# Editing a minibinder against dithiol-disulfide isomerase

The target is dithiol-disulfide isomerase from Ligilactobacillus: MLELYLFINPLGSTCYHAEQNILKLVELSKSKIRFKFVPLLNINSISSIMSSYGIDACDLKKRNQISQVLFRSAIDYKAAMFQGTKRGRKFLMTIQQEIHENHRDYTDELVLESAEKSRLDVEMFLADRQSDLAVKCFKQDQKLAADLKVQTHPTLVVYNLAGYDCGFSIKDCDSLEALEDLLLSNDPKDFICDDARGALKKNLHTNLHPLFKQK

The starting minibinder is: MTLSSEERRELFREALEFLREILELGGADAREFLEAIIYAAVKSSGESIDELIESDEEKELIEEIRRR

Predicted complex (target, then binder):
């Protein structure tokens, strides 16, 4: 069973696009796929948001505002996940849709509306988003990213690809066609992770990189 | 829209408080966050890091993170 971890900036438009591609990929697959969207907050998260809005990298006031909102959004997503991965993903992507398609700001009003639309128990969610447990779960996600040496987003980590027992990382997640060709092929000869010249030349993104075996 | 010296120091103090939050979360590269904050503050103000630091607590936090 193919297993996917997509490391994301909760408020990033590129990550929102990558998430949509993963959902479409899962729908197109003849086989069951396990997947998770994992929030990653680091200097790259902040810098990418500032860059996308044309904000001067040295604007400390706006940097502080963006840092606080990114932290809030990541914790809110982890809190929503307490009520199930499907509802948590719906919460995340409902907010992302409003921000990127309807140009809304990340506000408590948007958060509450998104919790309701995602069928969360709102009272429980409002308590959970203030909890130490939500912060701890987010901290575990940061440790996972560090253990896998994931420093940028979007980054897709893939396990059980073509019978390999190691994981692979993919940084270019913007082409559904490329992801479909790479991940849904049943021919192991098309996927050679070390010195594979054939697989890299078949419309492959250049960023398929073997990870060390976790176990 | 020039910020006063006091307003710039307040923004630097806020950035350091957020960095303390990041340290509590773990996994983040606290040194990279610190250096980005210092760079932004120095570049926007024209002041040196010594001019931005007001307290021994701030100095100690910066030194601790830089040792990482």
């Amino acid at each position: 069973m193919l297993e996917l971890y997509l490391f994301i900036n909760p408020l990033g438009s590129t990550c929102y696009h990558a998430e949509q591609n993963i959902l479409k990929l899962v729908e197109l697959s003849k086989s069951k796929i396990r997947f998770k969207f994992v929030p990653l907050l680091n200097i790259n998260s902040i810098s990418s948001i500032m860059s996308s809005y044309g904000i001067d990298a040295c604007d400390l006031k706006k940097r502080n505002q963006i840092s606080q909102v990114l932290f809030r959004s990541a914790i809110d997503y982890k809190a929503a996940m307490f009520q199930g991965t499907k509802r948590g993903r719906k919460f995340l992507m409902t907010i992302q849709q409003e921000i990127h398609e309807n140009h809304r700001d990340y506000t408590d009003e948007l958060v509450l509306e998104s919790a309701e639309k995602s069928r969360l128990d709102v009272e429980m969610f409002l308590a959970d988003r203030q909890s130490d447990l939500a912060v701890k779960c987010f901290k575990q996600d940061q440790k996972l990213a560090a253990d896998l040496k994931v420093q940028t987003h979007p980054t897709l980590v893939v396990y059980n690809l073509a019978g390999y027992d190691c994981g692979f990382s993919i940084k270019d997640c913007d082409s559904l066609e490329a992801l479909e060709d790479l991940l849904l092929s049943n021919d192991p000869k098309d996927f050679i992770c070390d010195d594979a010249r054939g697989a890299l030349k078949k419309n492959l993104h250049t960023n398929l990189h073997p990870l060390f075996k976790q176990k | 829209m020039t910020l006063s010296s006091e307003e710039r120091r307040e923004l630097f103090r806020e950035a350091l408080e957020f960095l303390r939050e990041i340290l509590e979360l773990g996994g983040a590269d606290a040194r990279e966050f610190l250096e980005a904050i210092i760079y932004a503050a120095v570049k926007s103000s024209g002041e040196s890091i010594d001019e931005l630091i007001e307290s021994d607590e701030e100095k100690e936090l910066i030194e601790e993170i830089r040792r990482r």

All structures and binding effects described here are computed rather than measured.

1. Q: What does A15S+L25F do to the interaction with the target? A: It is predicted to loosen it. Binder Ser15 adds a hydrogen bond to target Asn64. Binder Phe25 keeps leucine's contacts with target Phe71 and Phe138 but trades Val135 for Lys139 and Gln142, and binder Glu24 gains a salt bridge to that lysine. These gains don't explain the setback, though the ring may fit awkwardly. The starting design remains the parent.

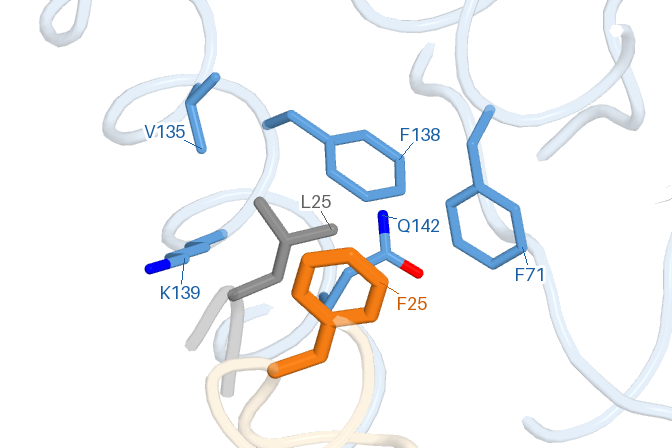
L25F, with the old side chain gray, the new one orange, and target residues including Phe71, Val135 and Phe138 blue. Dashes in these pictures mark polar contacts in a single prediction; the text goes by what most predictions agree on, which may be fewer bonds.

2. Q: Does G27Q+A40L favour or disfavour binding? A: It strongly disfavours predicted binding. In the parent, loop residue Gly27 grazes target Gln142, and the binder's Ala40 rests against target Cys58. The variant cannot be placed reliably, so its contacts are unknown. Either position may lack room for a larger residue.

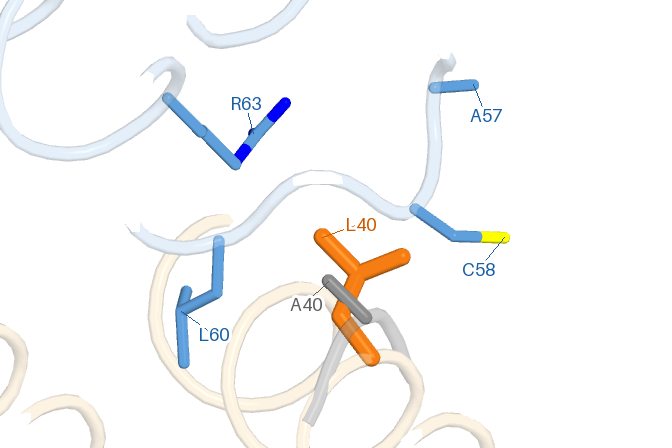
A40L with target Ala57, Cys58, Leu60 and Arg63.

3. Q: Would A15L+E32A be preferred over the parent? A: No, the parent is predicted to bind far better. Its Ala15 lightly contacts target Leu60 and Asn64, while its Glu32 lies against target Ile43. With no dependable model of the new complex, crowding by leucine and lost glutamate packing both remain possible causes.

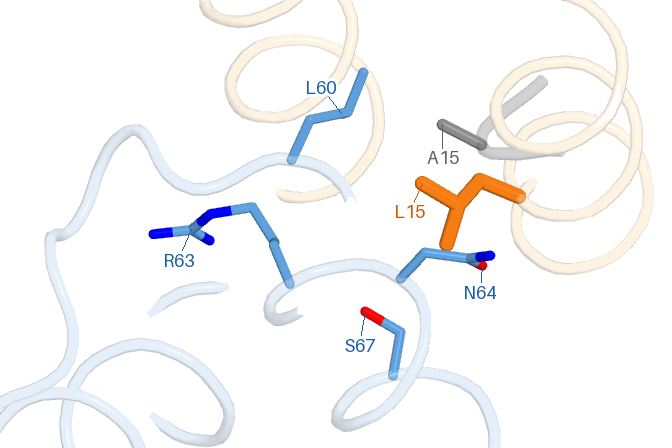
A15L with target Leu60, Arg63, Asn64 and Ser67.

4. Q: If L11Q+E21Q were the only difference from the parent, would binding stay the same? A: No, it is expected to increase. Binder Gln11 preserves leucine's packing against target Leu60 and Lys61 and the backbone hydrogen bond to Asn64. Where binder Glu21 only brushes target Phe71, Gln21 settles against the ring and hydrogen-bonds to target Gln68. A neutral amide may suit an aromatic neighbour better than a charge does, though neither edit is tested alone. Both carry forward into the new parent.

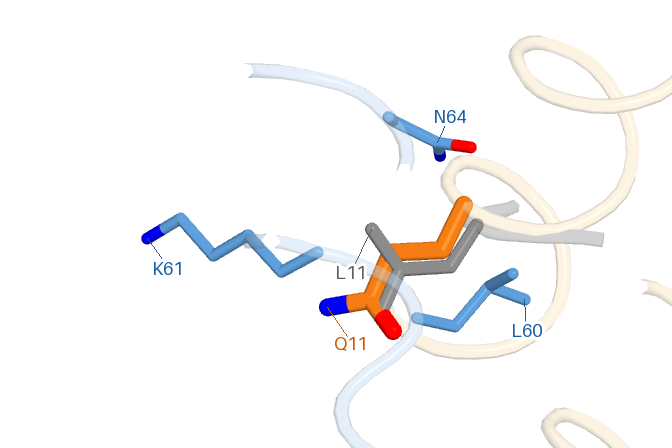
L11Q with target Leu60, Lys61 and Asn64.

5. Q: How does L25V+E47L affect the interaction? A: It tightens the modelled interaction. Binder Val25 meets target Phe71, Phe138, Lys139 and Gln142, as leucine does in the current parent. Binder loop position 47 has no lasting target contact before or after. Nearby, binder Phe18 shifts from target Leu41 to Phe71, and binder Glu24 and Phe33 pick up target Val135 and Leu41, respectively, although binder Asp29 loses a hydrogen bond to the backbone of target Ile43. Compact valine may let its neighbours settle, but the credit belongs to the pair, and both edits join the parent.

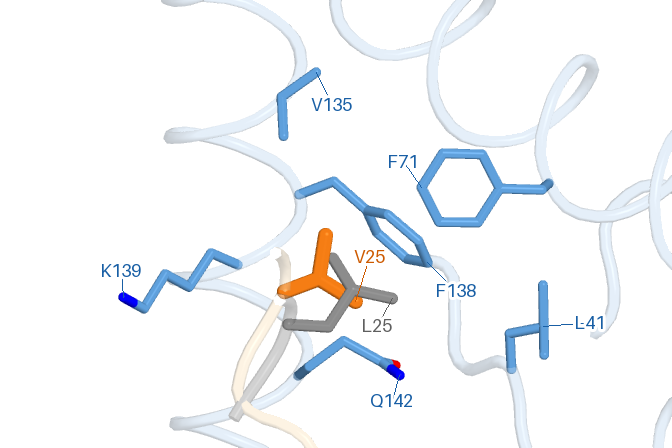
L25V with target residues including Phe71, Phe138, Lys139 and Gln142.

6. Q: Is Q11F+A36Y favourable for binding? A: It is computed to be very unfavourable. Binder Phe11 retains glutamine's contacts. Binder Tyr36 presses against target Ile43 and Arg63, which alanine hardly reaches, and hydrogen-bonds to the backbone of Ala57. Other contacts form too, but binder Phe18, Glu24 and Phe33 lose target Ile46, Val135 and Leu41, respectively, suggesting that added bulk disturbs the fit.

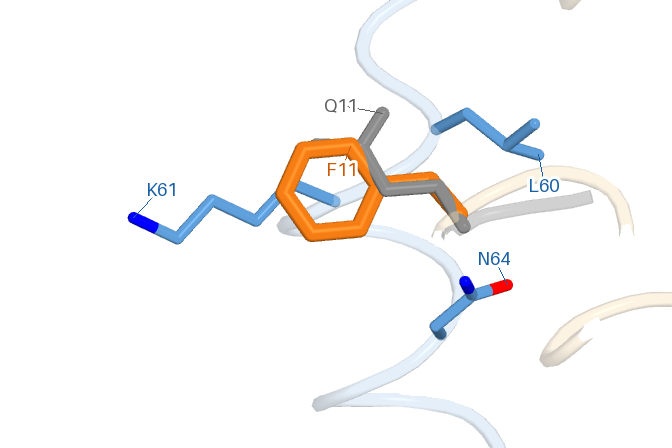
Q11F with target Leu60, Lys61 and Asn64.

7. Q: Would V25Y+S44Y engage the target better than the parent? A: No, the predictions put the parent far ahead. Binder Tyr25 keeps valine's partners. Binder Tyr44 turns serine's faint touch on target Cys58 into packing and hydrogen-bonds to Asp56. However, binder Gln21 loses its bond to target Gln68, and packing on target Val135 and Leu41 is lost, perhaps to accommodate the rings.

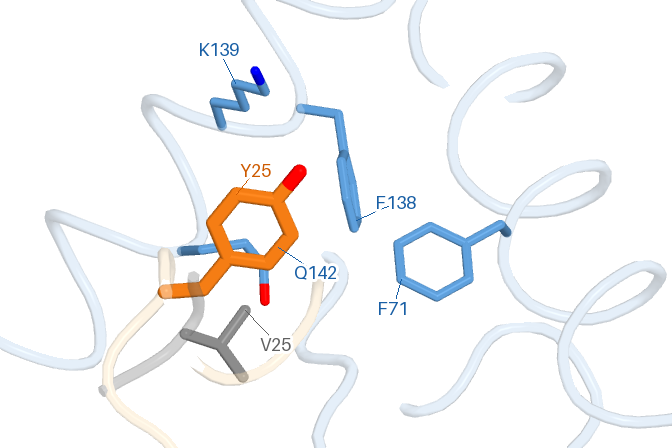
V25Y with target Phe71, Phe138, Lys139 and Gln142, the old binder laid onto the new pose.

8. Q: With only G26E+I37V changed, would binding hold steady? A: No, predicted binding drops sharply. Binder Gly26 skims target Lys139, whereas Glu26 forms a salt bridge with target Lys143. Binder position 37 stays marginally in touch with target Leu60. Contacts with target Ile46, Gln68 and Val135 are lost, possibly because the binder's loop needs glycine's backbone freedom.

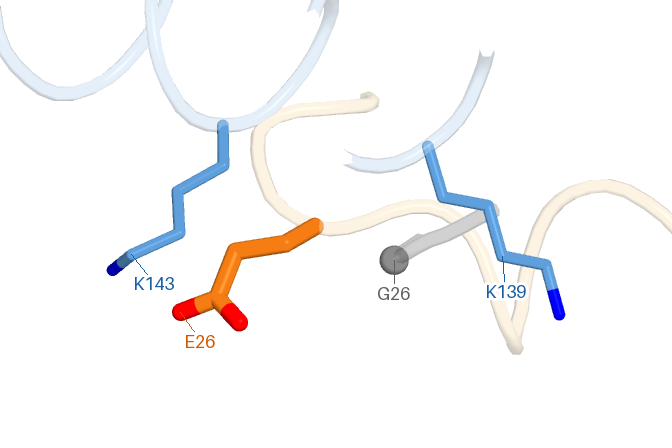
G26E with target Lys139 and Lys143.

9. Q: What happens to the interaction with Q21R+A40G? A: It is predicted to loosen greatly. The edits replace the binder amide that engages target Gln68 and Phe71 and remove the methyl group beside target Cys58. No trustworthy bound structure emerges. Arginine's length and charge, or glycine's tendency to destabilise helices, could be responsible.

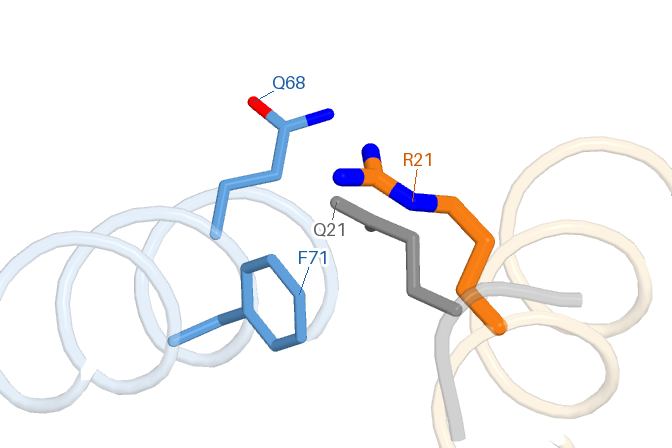
Q21R with target Gln68 and Phe71.

10. Q: Does A15Y+G26W help or hinder binding? A: It severely hinders modelled binding. Both original binder residues make only glancing contacts. Tyr15 now lies against target Arg63, Asn64 and Ser67, hydrogen-bonding to the serine, and binder Trp26 reaches target Leu41 and Phe71. Meanwhile, binder Gln11 and Gln21 lose their hydrogen bonds, so the large rings may be displacing more useful interactions.

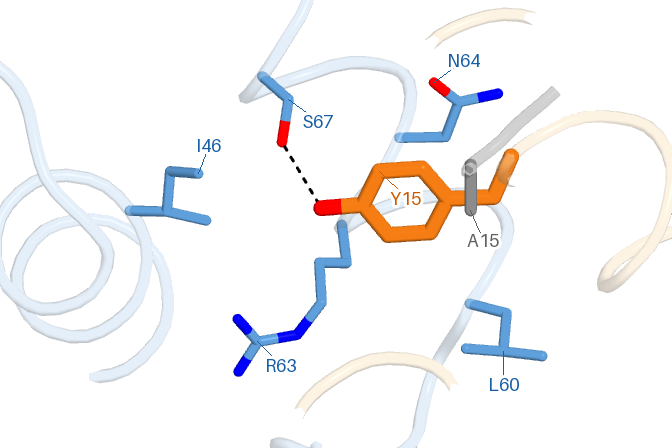
A15Y with target residues including Arg63, Asn64 and Ser67.

11. Q: Is A15R+F33M preferable to the parent? A: No, the parent is expected to bind much better. Its Ala15 sits near target Leu60 and Asn64, and its Phe33 covers target Leu41, Asn42, Ile43 and Ile46. The variant's placement is too uncertain to read contacts from. Arginine may be too large, and flexible methionine may be a poor substitute for a flat ring.

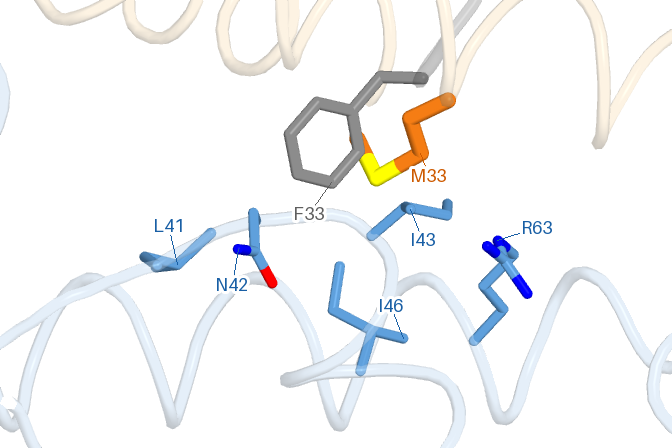
F33M with target Leu41, Asn42, Ile43, Ile46 and Arg63, the variant laid onto the parent's pose.

12. Q: Would D29H+I37W leave binding unchanged? A: No, computed binding decreases. Binder His29 rests on target Asn42, which aspartate only brushes. Binder Ile37 scarcely meets target Leu60, whereas Trp37 spreads across target Ile43, Ile46, Leu60, Arg63 and Ser67 and hydrogen-bonds to Asn64. The added contacts don't account for the decline.

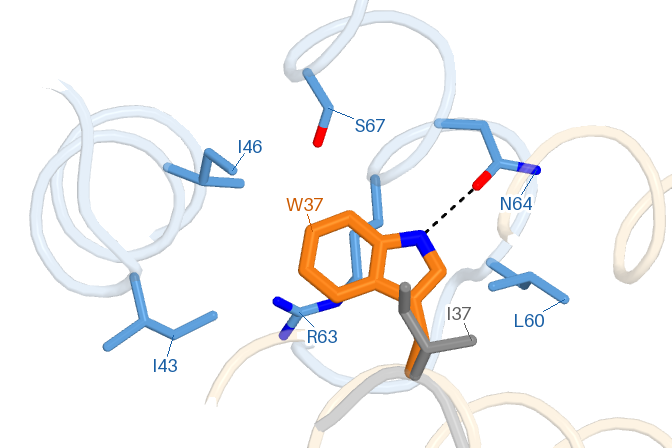
I37W with target Ile43, Ile46, Leu60, Arg63, Asn64 and Ser67.

13. Q: What does A15I+A40G do to the interaction? A: It greatly weakens it in the model. Binder Ile15 packs more fully than alanine against target Leu60 and Asn64, while binder Gly40 gives up target Cys58 and just grazes Arg63. The binder shifts, losing the hydrogen bonds from its Gln11 and Gln21. Added bulk on one helix and lost support on the other may together tilt it.

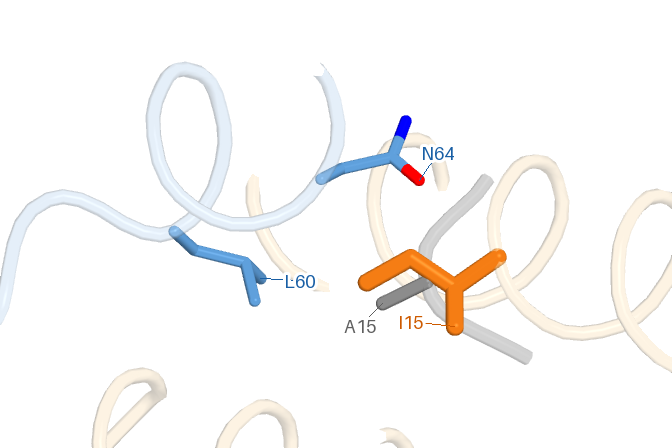
A15I with target Leu60 and Asn64.

14. Q: Does E14R+E24Q work for or against binding? A: It works strongly against predicted binding. Binder Glu14 lightly touches target Asn64, and binder Glu24 leans on target Val135. Neither replacement keeps a stable contact, and binder Val25 loses target Gln142. The more positive binder may be a poorer match for a site bearing lysines and an arginine.

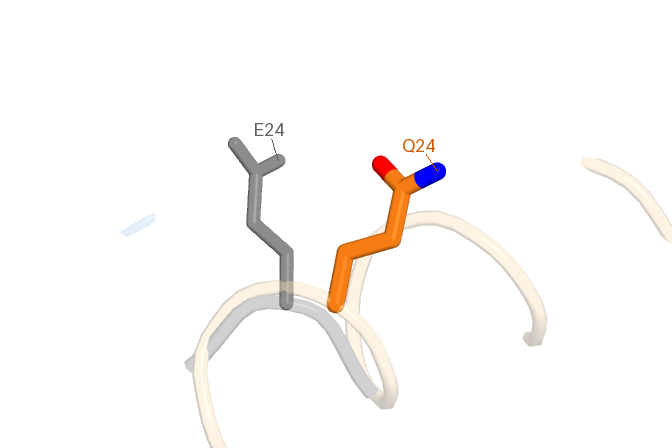
E24Q, with the old binder laid onto the new pose and no target residue close enough to draw.

15. Q: Would F12Y+A15L be chosen over the parent? A: No, the parent's predicted binding is far stronger. Its Phe12 and Ala15 both sit at the edge of target Leu60, and the variant yields no reliable bound arrangement. Crowding at position 15 would fit the earlier steps, but the tyrosine's hydroxyl could also contribute.

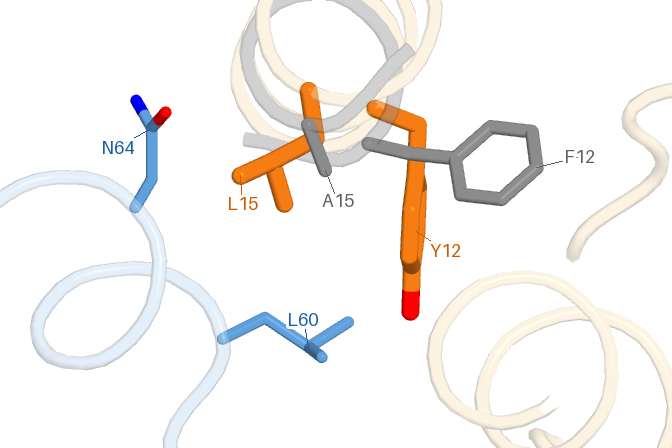
F12Y+A15L with target Leu60 and Asn64.

The best design is the parent from step 5, carrying L11Q+E21Q+L25V+E47L. It has a confidently modelled interface and is predicted to bind far better than the start: MTLSSEERREQFREALEFLRQILEVGGADAREFLEAIIYAAVKSSGLSIDELIESDEEKELIEEIRRR

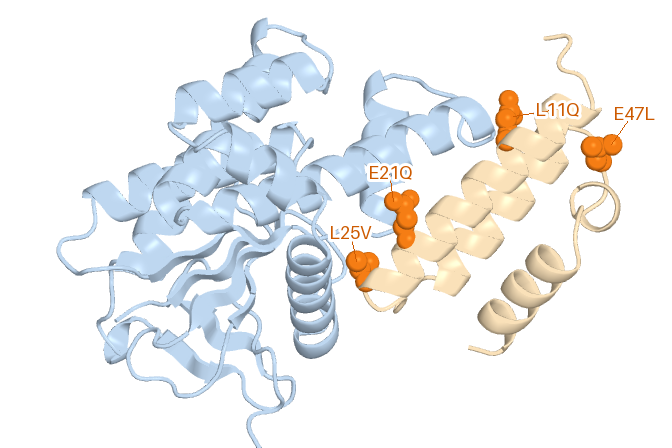
The final complex, with the target pale blue, the binder pale orange, and side chains that differ from the start as orange spheres.

On the binder's first helix, the predictions favour Gln11 against target Leu60 and Lys61, with a backbone hydrogen bond to Asn64, and aromatic Phe18 against target Ile46, Ser67 and Phe71. Further along, they favour neutral Gln21 bonded to target Gln68, Glu24 beside target Val135, and compact, hydrophobic Val25 at target Phe71 and Phe138. On the second helix, the binder's Phe33 ring covers the largely hydrophobic patch around target Ile43, while its Tyr39, small Ala40 and Lys43 gather around target Cys58.

Because every edit comes paired, lessons about single positions are inferences. The predictions favour keeping the binder's alanines at 15 and 40, its loop glycines and its glutamates at 14 and 24, and avoiding aromatic rings at 25. Bulky additions that win local contacts repeatedly fare worse, often while disrupting the hydrogen bonds and packing already in place.